# Mutations in a Minibinder Against a Knr4/Smi1-like Domain Protein

The target is a Knr4/Smi1-like domain-containing protein from Bacillales.

Target sequence: MKDVIGLIHTRKIGVDESDIKATENKLDAVFPEQYKELFKLINNAEIGEWTLYPIKDHRNSRKTWDDVVRQNNEVREEDMSKDLISIGEDGSGDKLCFKVNNGRMENEIYIWYHEDVELEEYALNLKEFIILISEEEAEDDFEDE

Starting minibinder, the first parent: GKFDYKLFKKAYRPLRRKYYRKAKRRKRGLSEEEQEEVEEEVEEEFQRAAELLLLAFIRAANQ

This is the structural model for those sequences.
Amino acid sequence: MKDVIGLIHTRKIGVDESDIKATENKLDAVFPEQYKELFKLINNAEIGEWTLYPIKDHRNSRKTWDDVVRQNNEVREEDMSKDLISIGEDGSGDKLCFKVNNGRMENEIYIWYHEDVELEEYALNLKEFIILISEEEAEDDFEDE
Amino acid sequence: GKFDYKLFKKAYRPLRRKYYRKAKRRKRGLSEEEQEEVEEEVEEEFQRAAELLLLAFIRAANQ
């Protein structure tokens, strides 16, 4: 994870393993290792157009109130399949998701498109997702020139 | 020719995400009022780009 951290534009303080575990218990699922690695380094990361929901930080609960648990357990879109855990959004209503299998979130990164309720496998894992989005950002700059 | 809706969606979605990234970059450090102005400007830019994309697909369907 440290090899891609430089591609992330925000540097909010990472959370403790205990806060990650508390979130896993509330979601009834275990995060992939790359997700846990990232959130120990940076909470609430912005990766291109995507904002990853924060893990609630017991040291800063007021600034992390709108956390990944709330987004899945309280403010969940009705049309989302129950095997999906939303981990971020781009502001359009579309969601970045993991699929849950037997209490474990799989490594693959999906985009859930809210307008037609469609799921697209976008990346094999979170590190690849960060790299792919950063490449798209670099292409934006060339196209604008 | 027939309008290829699936291929259009595959082109439209990255285009929309590009403009969300543009808006995020332009809004950094601005006031709420300035951010609303940026959102309006970027939305207008996106709509023009989306119209051009749609026209290209319509032209391809007419061939």

Every structure and every effect described below is computed by a prediction model; none has been confirmed by experiment.

Trial 1. Should the binder carry arginine 17 to glutamate and arginine 28 to tyrosine together, its affinity for the target is predicted to fall sharply. In the parent, binder Arg17 lies in the first helix, packing on target Glu49 and Trp50 and forming salt bridges with Glu49 and Glu136. Binder Arg28, in the loop after that helix, packs on target His9. The model finds no dependable placement for the double variant, so its new contacts cannot be read. A likely factor is that Glu17 would bring negative charge to an acidic patch, but the two mutations are not separated. The parent stays unchanged.

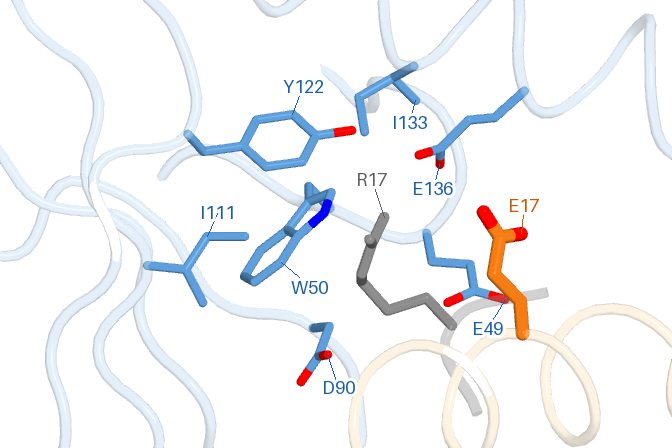
Arginine 17 to glutamate in close-up, with the old side chain gray, the new one orange and target residues, including Glu49, Trp50 and Glu136, blue. In every panel, a dashed line is a polar contact in that particular model; the description keeps to bonds found in a majority of the models.

Trial 2. The arginine 17 to tyrosine variant is predicted to bind the target much worse than the parent. This mutation stands alone, so the loss belongs to position 17. Arg17 holds target Glu49 and Glu136 through its charge while resting on Trp50. Tyrosine could offer an aromatic ring to Trp50 but has no positive charge for the two glutamates, which probably matters more. The predicted complex is too uncertain to show what Tyr17 touches. The parent is kept.

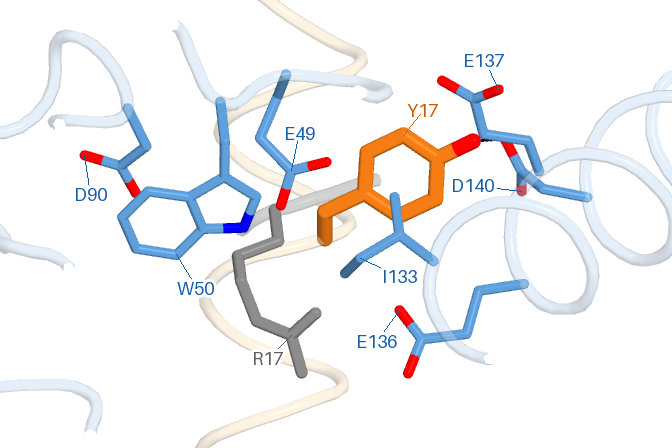
Arginine 17 to tyrosine, shown near target Glu49, Trp50 and Glu136.

Trial 3. Predicted binding verdict, glutamate 43 to phenylalanine in the binder: improved. Position 43 is in the second helix and has no steady contact with the target before or after the mutation. The modelled change at the interface appears elsewhere, where binder Arg16 gains a salt bridge with target Asp94. Any benefit from Phe43 is therefore presumably indirect, and the contacts do not show how it arises. Phe43 is carried forward in the new parent.

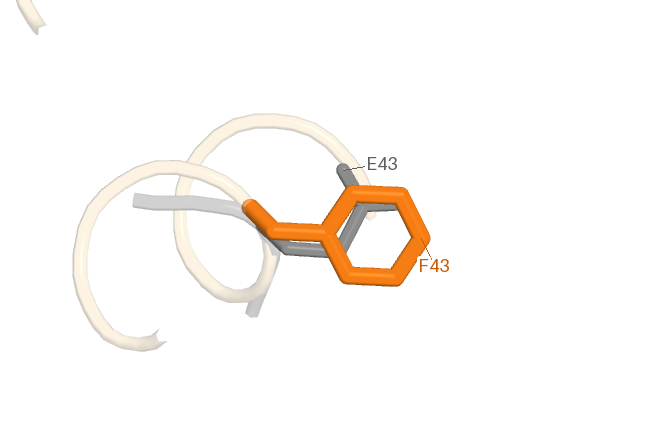
Glutamate 43 to phenylalanine, with no target residue close enough to be drawn.

Trial 4. Incorporating arginine 28 to phenylalanine is expected to reduce affinity relative to the parent. In this parent, loop residue Arg28 packs on target His9 and also forms a salt bridge with target Glu46. Phe28 keeps no steady contact with either. Binder Lys24 picks up a salt bridge with Glu46, yet this does not restore the predicted binding. The likely reason is that phenylalanine has no charge to offer Glu46. The mutation is dropped.

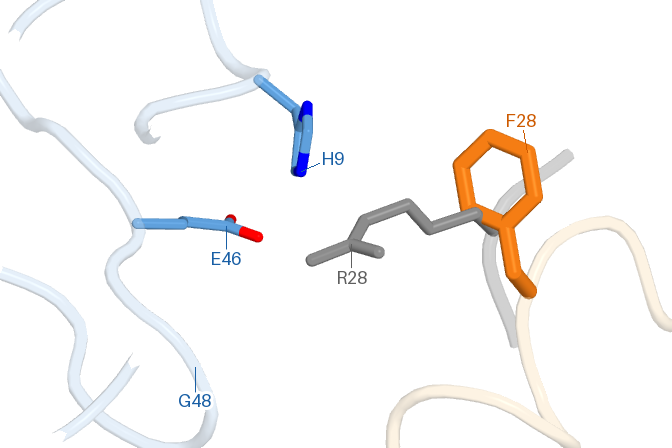
Arginine 28 to phenylalanine, shown beside target His9, Glu46 and Gly48.

Trial 5. Should the binder carry arginine 17 to lysine and arginine 28 to tryptophan, its affinity for the target is predicted to fall sharply. Arg17 still pairs with target Glu49 and Glu136 in the parent, and Arg28 with Glu46. Lysine keeps the positive charge at 17, whereas tryptophan removes it at 28. The loss of charge at 28 may contribute, but the pair cannot be untangled, and the model gives no trustworthy placement from which to read contacts. The parent stands.

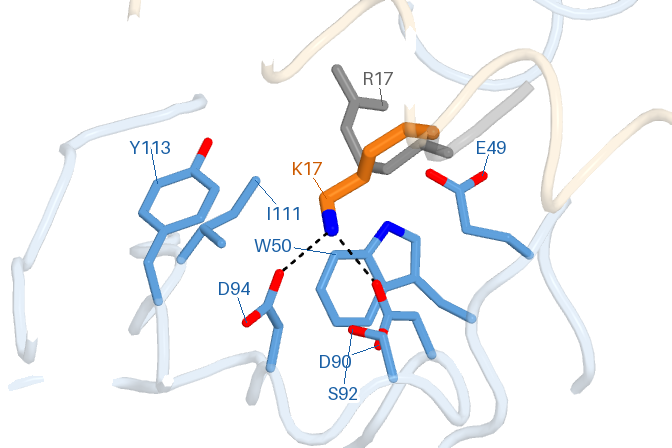
Arginine 17 to lysine, shown with target Glu49, Trp50, Asp90 and neighboring residues.

Trial 6. The arginine 17 to histidine variant is predicted to bind the target much worse than the parent. Here position 17 is again tested alone. Histidine is shorter than arginine and usually carries little positive charge near neutral pH, so it is probably a poor substitute in the salt bridges with target Glu49 and Glu136. The model does not commit to a placement for this variant, so the fate of those contacts remains unknown. The mutation is not kept.

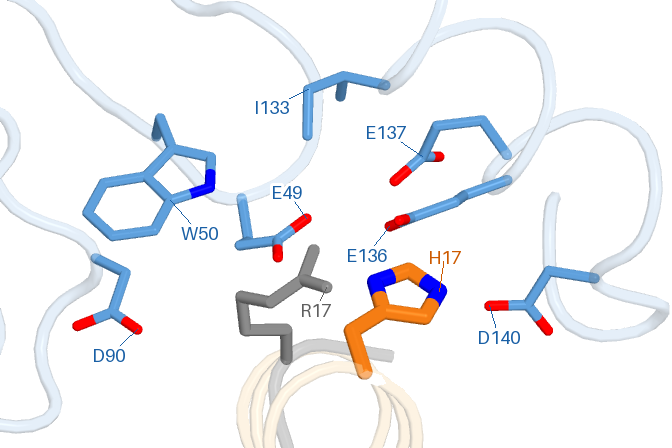
Arginine 17 to histidine, shown near target Glu49, Trp50, Glu136 and Asp140.

Trial 7. Predicted binding verdict, proline 14 to lysine with arginine 16 to lysine in the binder: improved. Both positions are in the first helix. Pro14 has no steady target contact, and Lys14 only grazes target Glu139. At 16, lysine preserves arginine's salt bridges with target Asp94 and Glu115. Meanwhile, binder Arg17 loses its salt bridge with Glu49 and its packing on Trp50, so the listed contacts do not account for the gain. Nor can it be assigned to either mutation. Lys14 and Lys16 join Phe43 in the new parent.

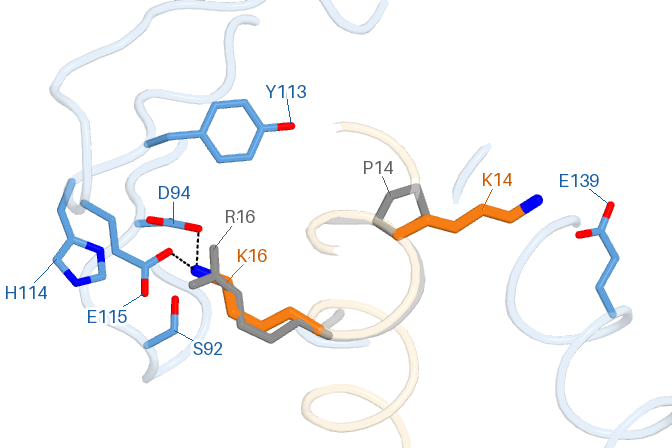
Proline 14 to lysine and arginine 16 to lysine, shown with target Asp94, Glu115 and Glu139.

Trial 8. Incorporating arginine 21 to glutamine is expected to reduce affinity greatly. Binder Arg21, in the first helix, packs on target Gly48, Glu49, Glu136 and Glu137, and forms salt bridges with Glu49, Glu136 and Asp140. Glutamine is polar but uncharged, so it cannot replace those salt bridges, a probable cause of the loss. The variant's own placement is too uncertain to interpret. The parent keeps Arg21.

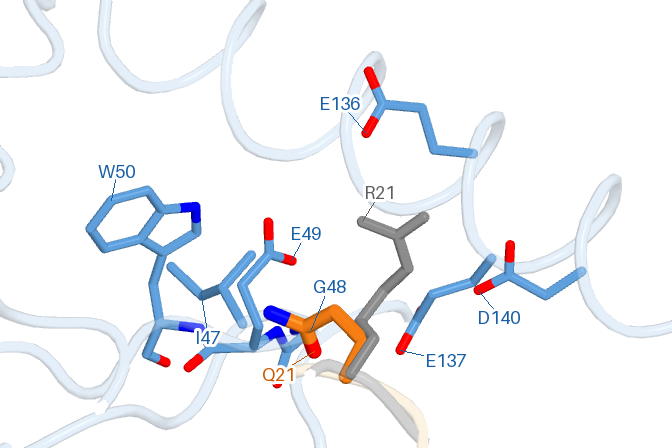
Arginine 21 to glutamine, with the variant laid onto the earlier design's pose near target Glu49, Glu136 and Asp140.

Trial 9. Should the binder carry tyrosine 20 to methionine and lysine 24 to tryptophan, its affinity for the target is predicted to fall sharply. Tyr20 packs on target Gly91 and Ser92; Met20 packs on Asp90 and Ser92 instead. Lys24 packs on Glu49, and its side chain hydrogen-bonds to Thr51 and to the backbone of Glu49. Trp24 exchanges these contacts for a hydrogen bond to Glu46. Losing a positive charge beside Glu49 may hurt, but the two mutations are not separated. Even a new salt bridge from binder Lys14 to Glu139 does not offset the loss. The parent is unchanged.

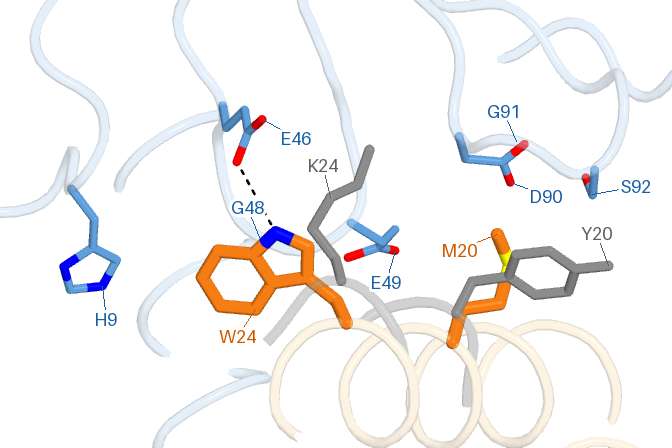
Tyrosine 20 to methionine and lysine 24 to tryptophan, shown with target Glu46, Glu49, Gly91 and Ser92.

Trial 10. The variant with arginine 17 to glutamine and lysine 24 to glutamate is predicted to bind the target much worse than the parent. In this parent, Arg17 packs on target Glu49 and pairs with Glu136, while Lys24 packs on Glu49 and hydrogen-bonds to Thr51 and the Glu49 backbone. The mutations remove one positive charge and reverse another in acidic surroundings, a plausible joint cause. No reliable placement emerges, and neither mutation can be blamed alone. Both are dropped.

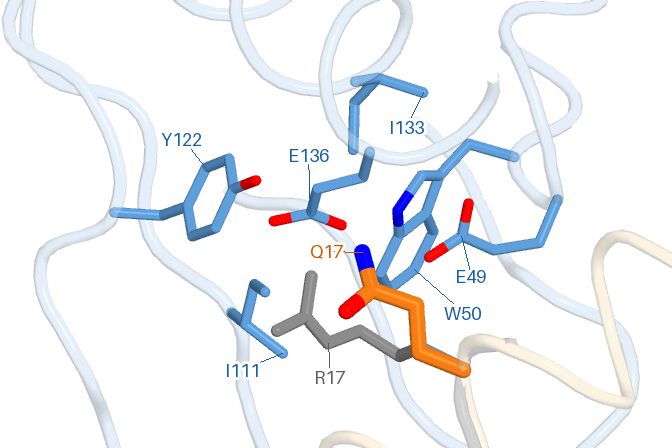
Arginine 17 to glutamine, with the variant laid onto the earlier design's pose near target Glu49, Trp50 and Glu136.

Trial 11. Predicted binding verdict, lysine 9 to leucine in the binder: worsened. Lys9, near the start of the first helix, forms salt bridges with target Asp116 and Glu118. Leu9 makes only slight contact with the same two residues. An uncharged, greasy side chain has little to offer a pair of acids, which probably explains the decline. Lys9 remains in the parent.

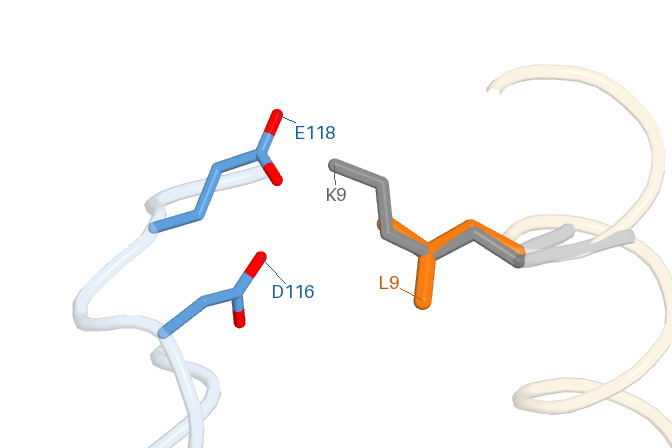
Lysine 9 to leucine, shown beside target Asp116 and Glu118.

Trial 12. Incorporating arginine 21 to aspartate is expected to reduce affinity greatly. The parent's Arg21 pairs with target Glu49, Glu136 and Asp140. Asp21 still packs on Glu49, but now sets one negative charge near another, and this repulsion likely contributes to the loss. Elsewhere, binder Arg17 gains packing on Trp50 and Asp90, while Lys24 gives up its packing on Glu49. The mutation is rejected.

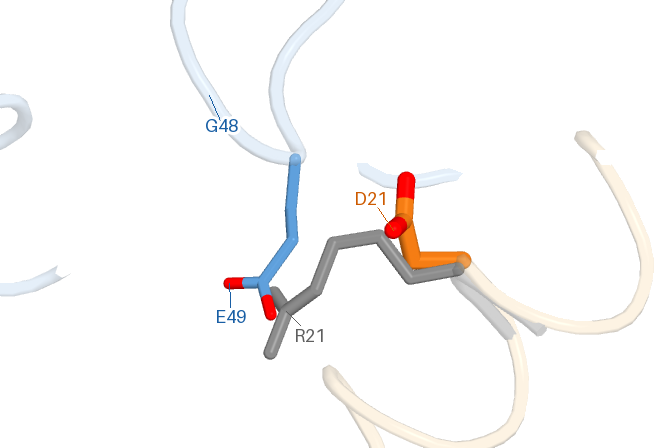
Arginine 21 to aspartate, with the old binder laid onto the new pose near target Gly48 and Glu49.

Trial 13. Should the binder carry arginine 13 to glutamine and lysine 24 to leucine, its affinity for the target is predicted to fall sharply. Arg13 packs on target Tyr113 and forms salt bridges with Asp116 and Glu118; Lys24 serves Glu49 and Thr51 as before. Both replacements discard positive charge, which may underlie the loss, though their separate shares are unknown. The model's placement is too doubtful to reveal new contacts. The parent continues unchanged.

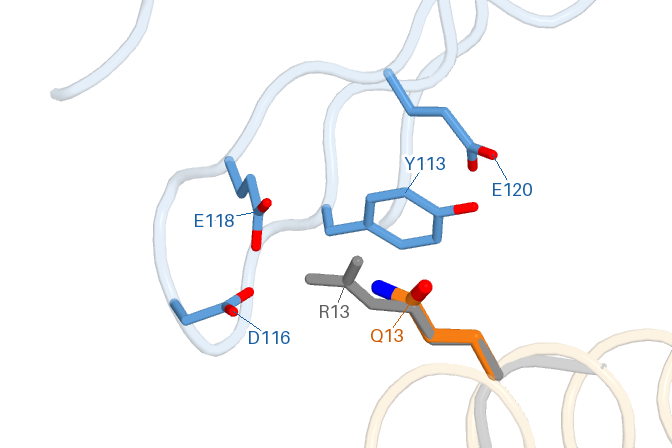
Arginine 13 to glutamine, with the variant laid onto the earlier design's pose near target Tyr113, Asp116 and Glu118.

Trial 14. The variant with tyrosine 12 to histidine and lysine 16 to isoleucine is predicted to bind the target much worse than the parent. Tyr12 only brushes target Glu115, and His12 has no steady contact. Lys16 has salt bridges with Asp94 and Glu115, and Ile16 keeps neither, as expected of an uncharged side chain. Binder Arg17 regains a salt bridge with Glu49 and Lys22 gains one with Asp144, but the prediction remains poor. The effects of the two mutations are not isolated, and neither is kept.

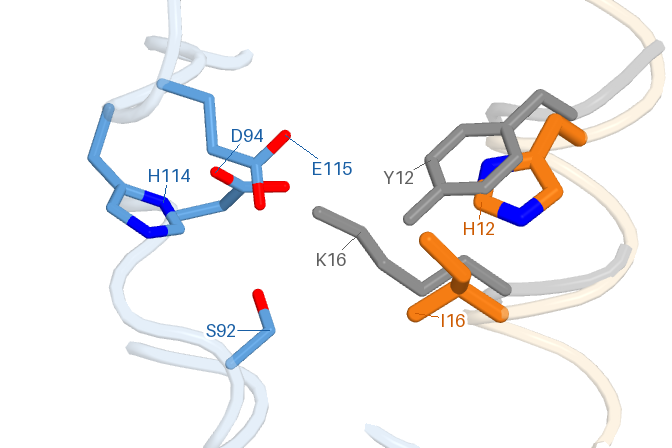
Tyrosine 12 to histidine and lysine 16 to isoleucine, shown with target Ser92, Asp94 and Glu115.

Trial 15. Predicted binding verdict, arginine 17 to tryptophan in the binder: much worsened. The parent's Arg17 packs on target Glu49 and pairs with Glu136. Tryptophan supplies a large aromatic surface but no charge to answer the acids, a likely shortcoming here. The model again offers no firm placement, so contacts made by Trp17 cannot be described. Arg17 stays.

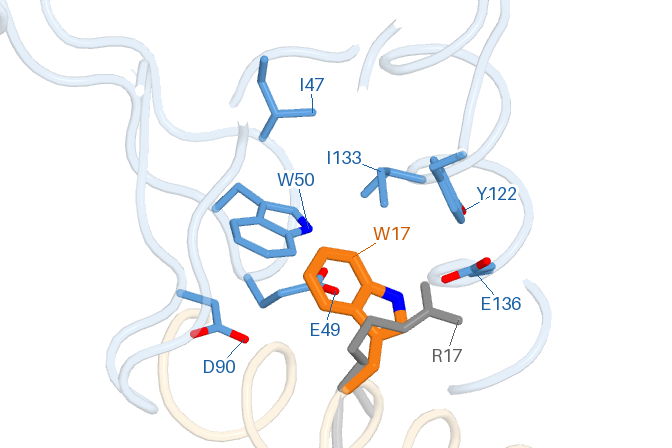
Arginine 17 to tryptophan, with the variant laid onto the earlier design's pose near target Glu49, Trp50 and Glu136.

Trial 16. Incorporating tyrosine 19 to isoleucine is expected to boost affinity. Position 19 is in the first helix but has no steady target contact with either side chain. Around it, binder Tyr12 gains packing and a hydrogen bond with target Glu115, and Lys22 gains a salt bridge with Asp144. Against that, Lys9 loses its salt bridge with Asp116, and Lys24 its hydrogen bond to the Glu49 backbone. The effect seems indirect, and these mixed changes do not settle its cause. Ile19 joins Phe43, Lys14 and Lys16 in the new parent.

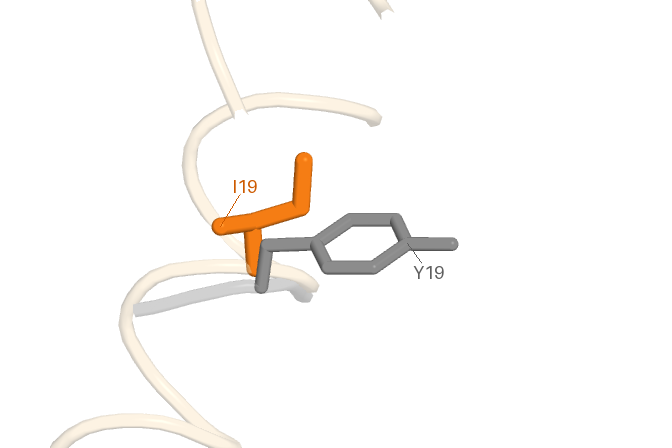
Tyrosine 19 to isoleucine, with no target residue close enough to be drawn.

Trial 17. Should the binder carry arginine 25 to glutamate, its affinity for the target is predicted to hold about steady. Arg25, late in the first helix, forms salt bridges with target Glu137 and Asp141. Glu25 instead places like charge close to Glu137. That exchange would ordinarily look unfavorable, and the contacts do not explain why the prediction barely moves. The mutation is not carried forward.

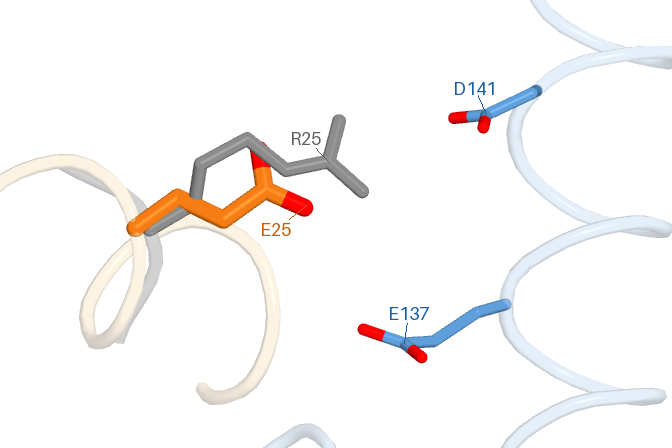
Arginine 25 to glutamate, shown beside target Glu137 and Asp141.

Trial 18. The lysine 16 to arginine variant is predicted to bind the target worse than the parent. Both side chains are positively charged, and both pack on target Ser92 and form salt bridges with Asp94 and Glu115. The listed contacts are therefore identical and give no reason for the decline. Lys16 is retained.

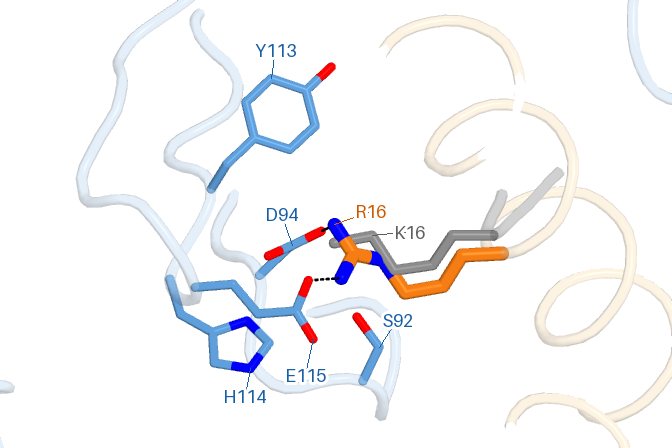
Lysine 16 to arginine, shown with target Ser92, Asp94 and Glu115.

The best design overall is the parent established in trial 16, which carries Lys14, Lys16, Ile19 and Phe43. It is predicted to bind far better than the starting binder.

Final binder sequence: GKFDYKLFKKAYRKLKRKIYRKAKRRKRGLSEEEQEEVEEEVFEEFQRAAELLLLAFIRAANQ

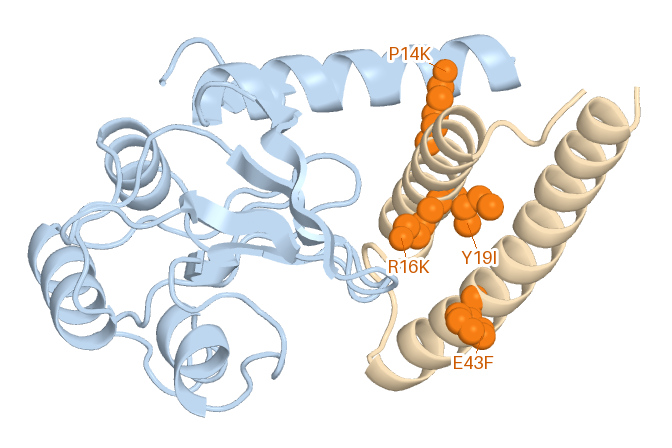
The whole final complex, with the target pale blue, the binder pale orange and the side chains that differ from the start shown as orange spheres.

What this target wants from a binder, as far as the predictions show, is a first helix rich in positive charge, set against acidic residues. They most clearly favor arginine at 17 and 21. All six replacements at 17 fare far worse, although only tyrosine, histidine and tryptophan are tested alone. At 21, neutral glutamine and acidic aspartate each fail alone. Lysine is favored over leucine at 9 and over arginine at 16, the latter for reasons the contacts leave open. In the loop, arginine is favored over phenylalanine at 28.

Arg13, Lys24, Tyr12 and Tyr20 also touch the target, but their replacements are tested only in pairs, so keeping them is a cautious choice rather than a proven need. Position 25 appears tolerant, accepting even glutamate. The gains from Phe43 and Ile19 suggest that positions away from the interface also deserve attention. The predictions advise against giving up positive charge opposite Glu49, Glu136 and Asp140, or expecting an aromatic ring to replace it.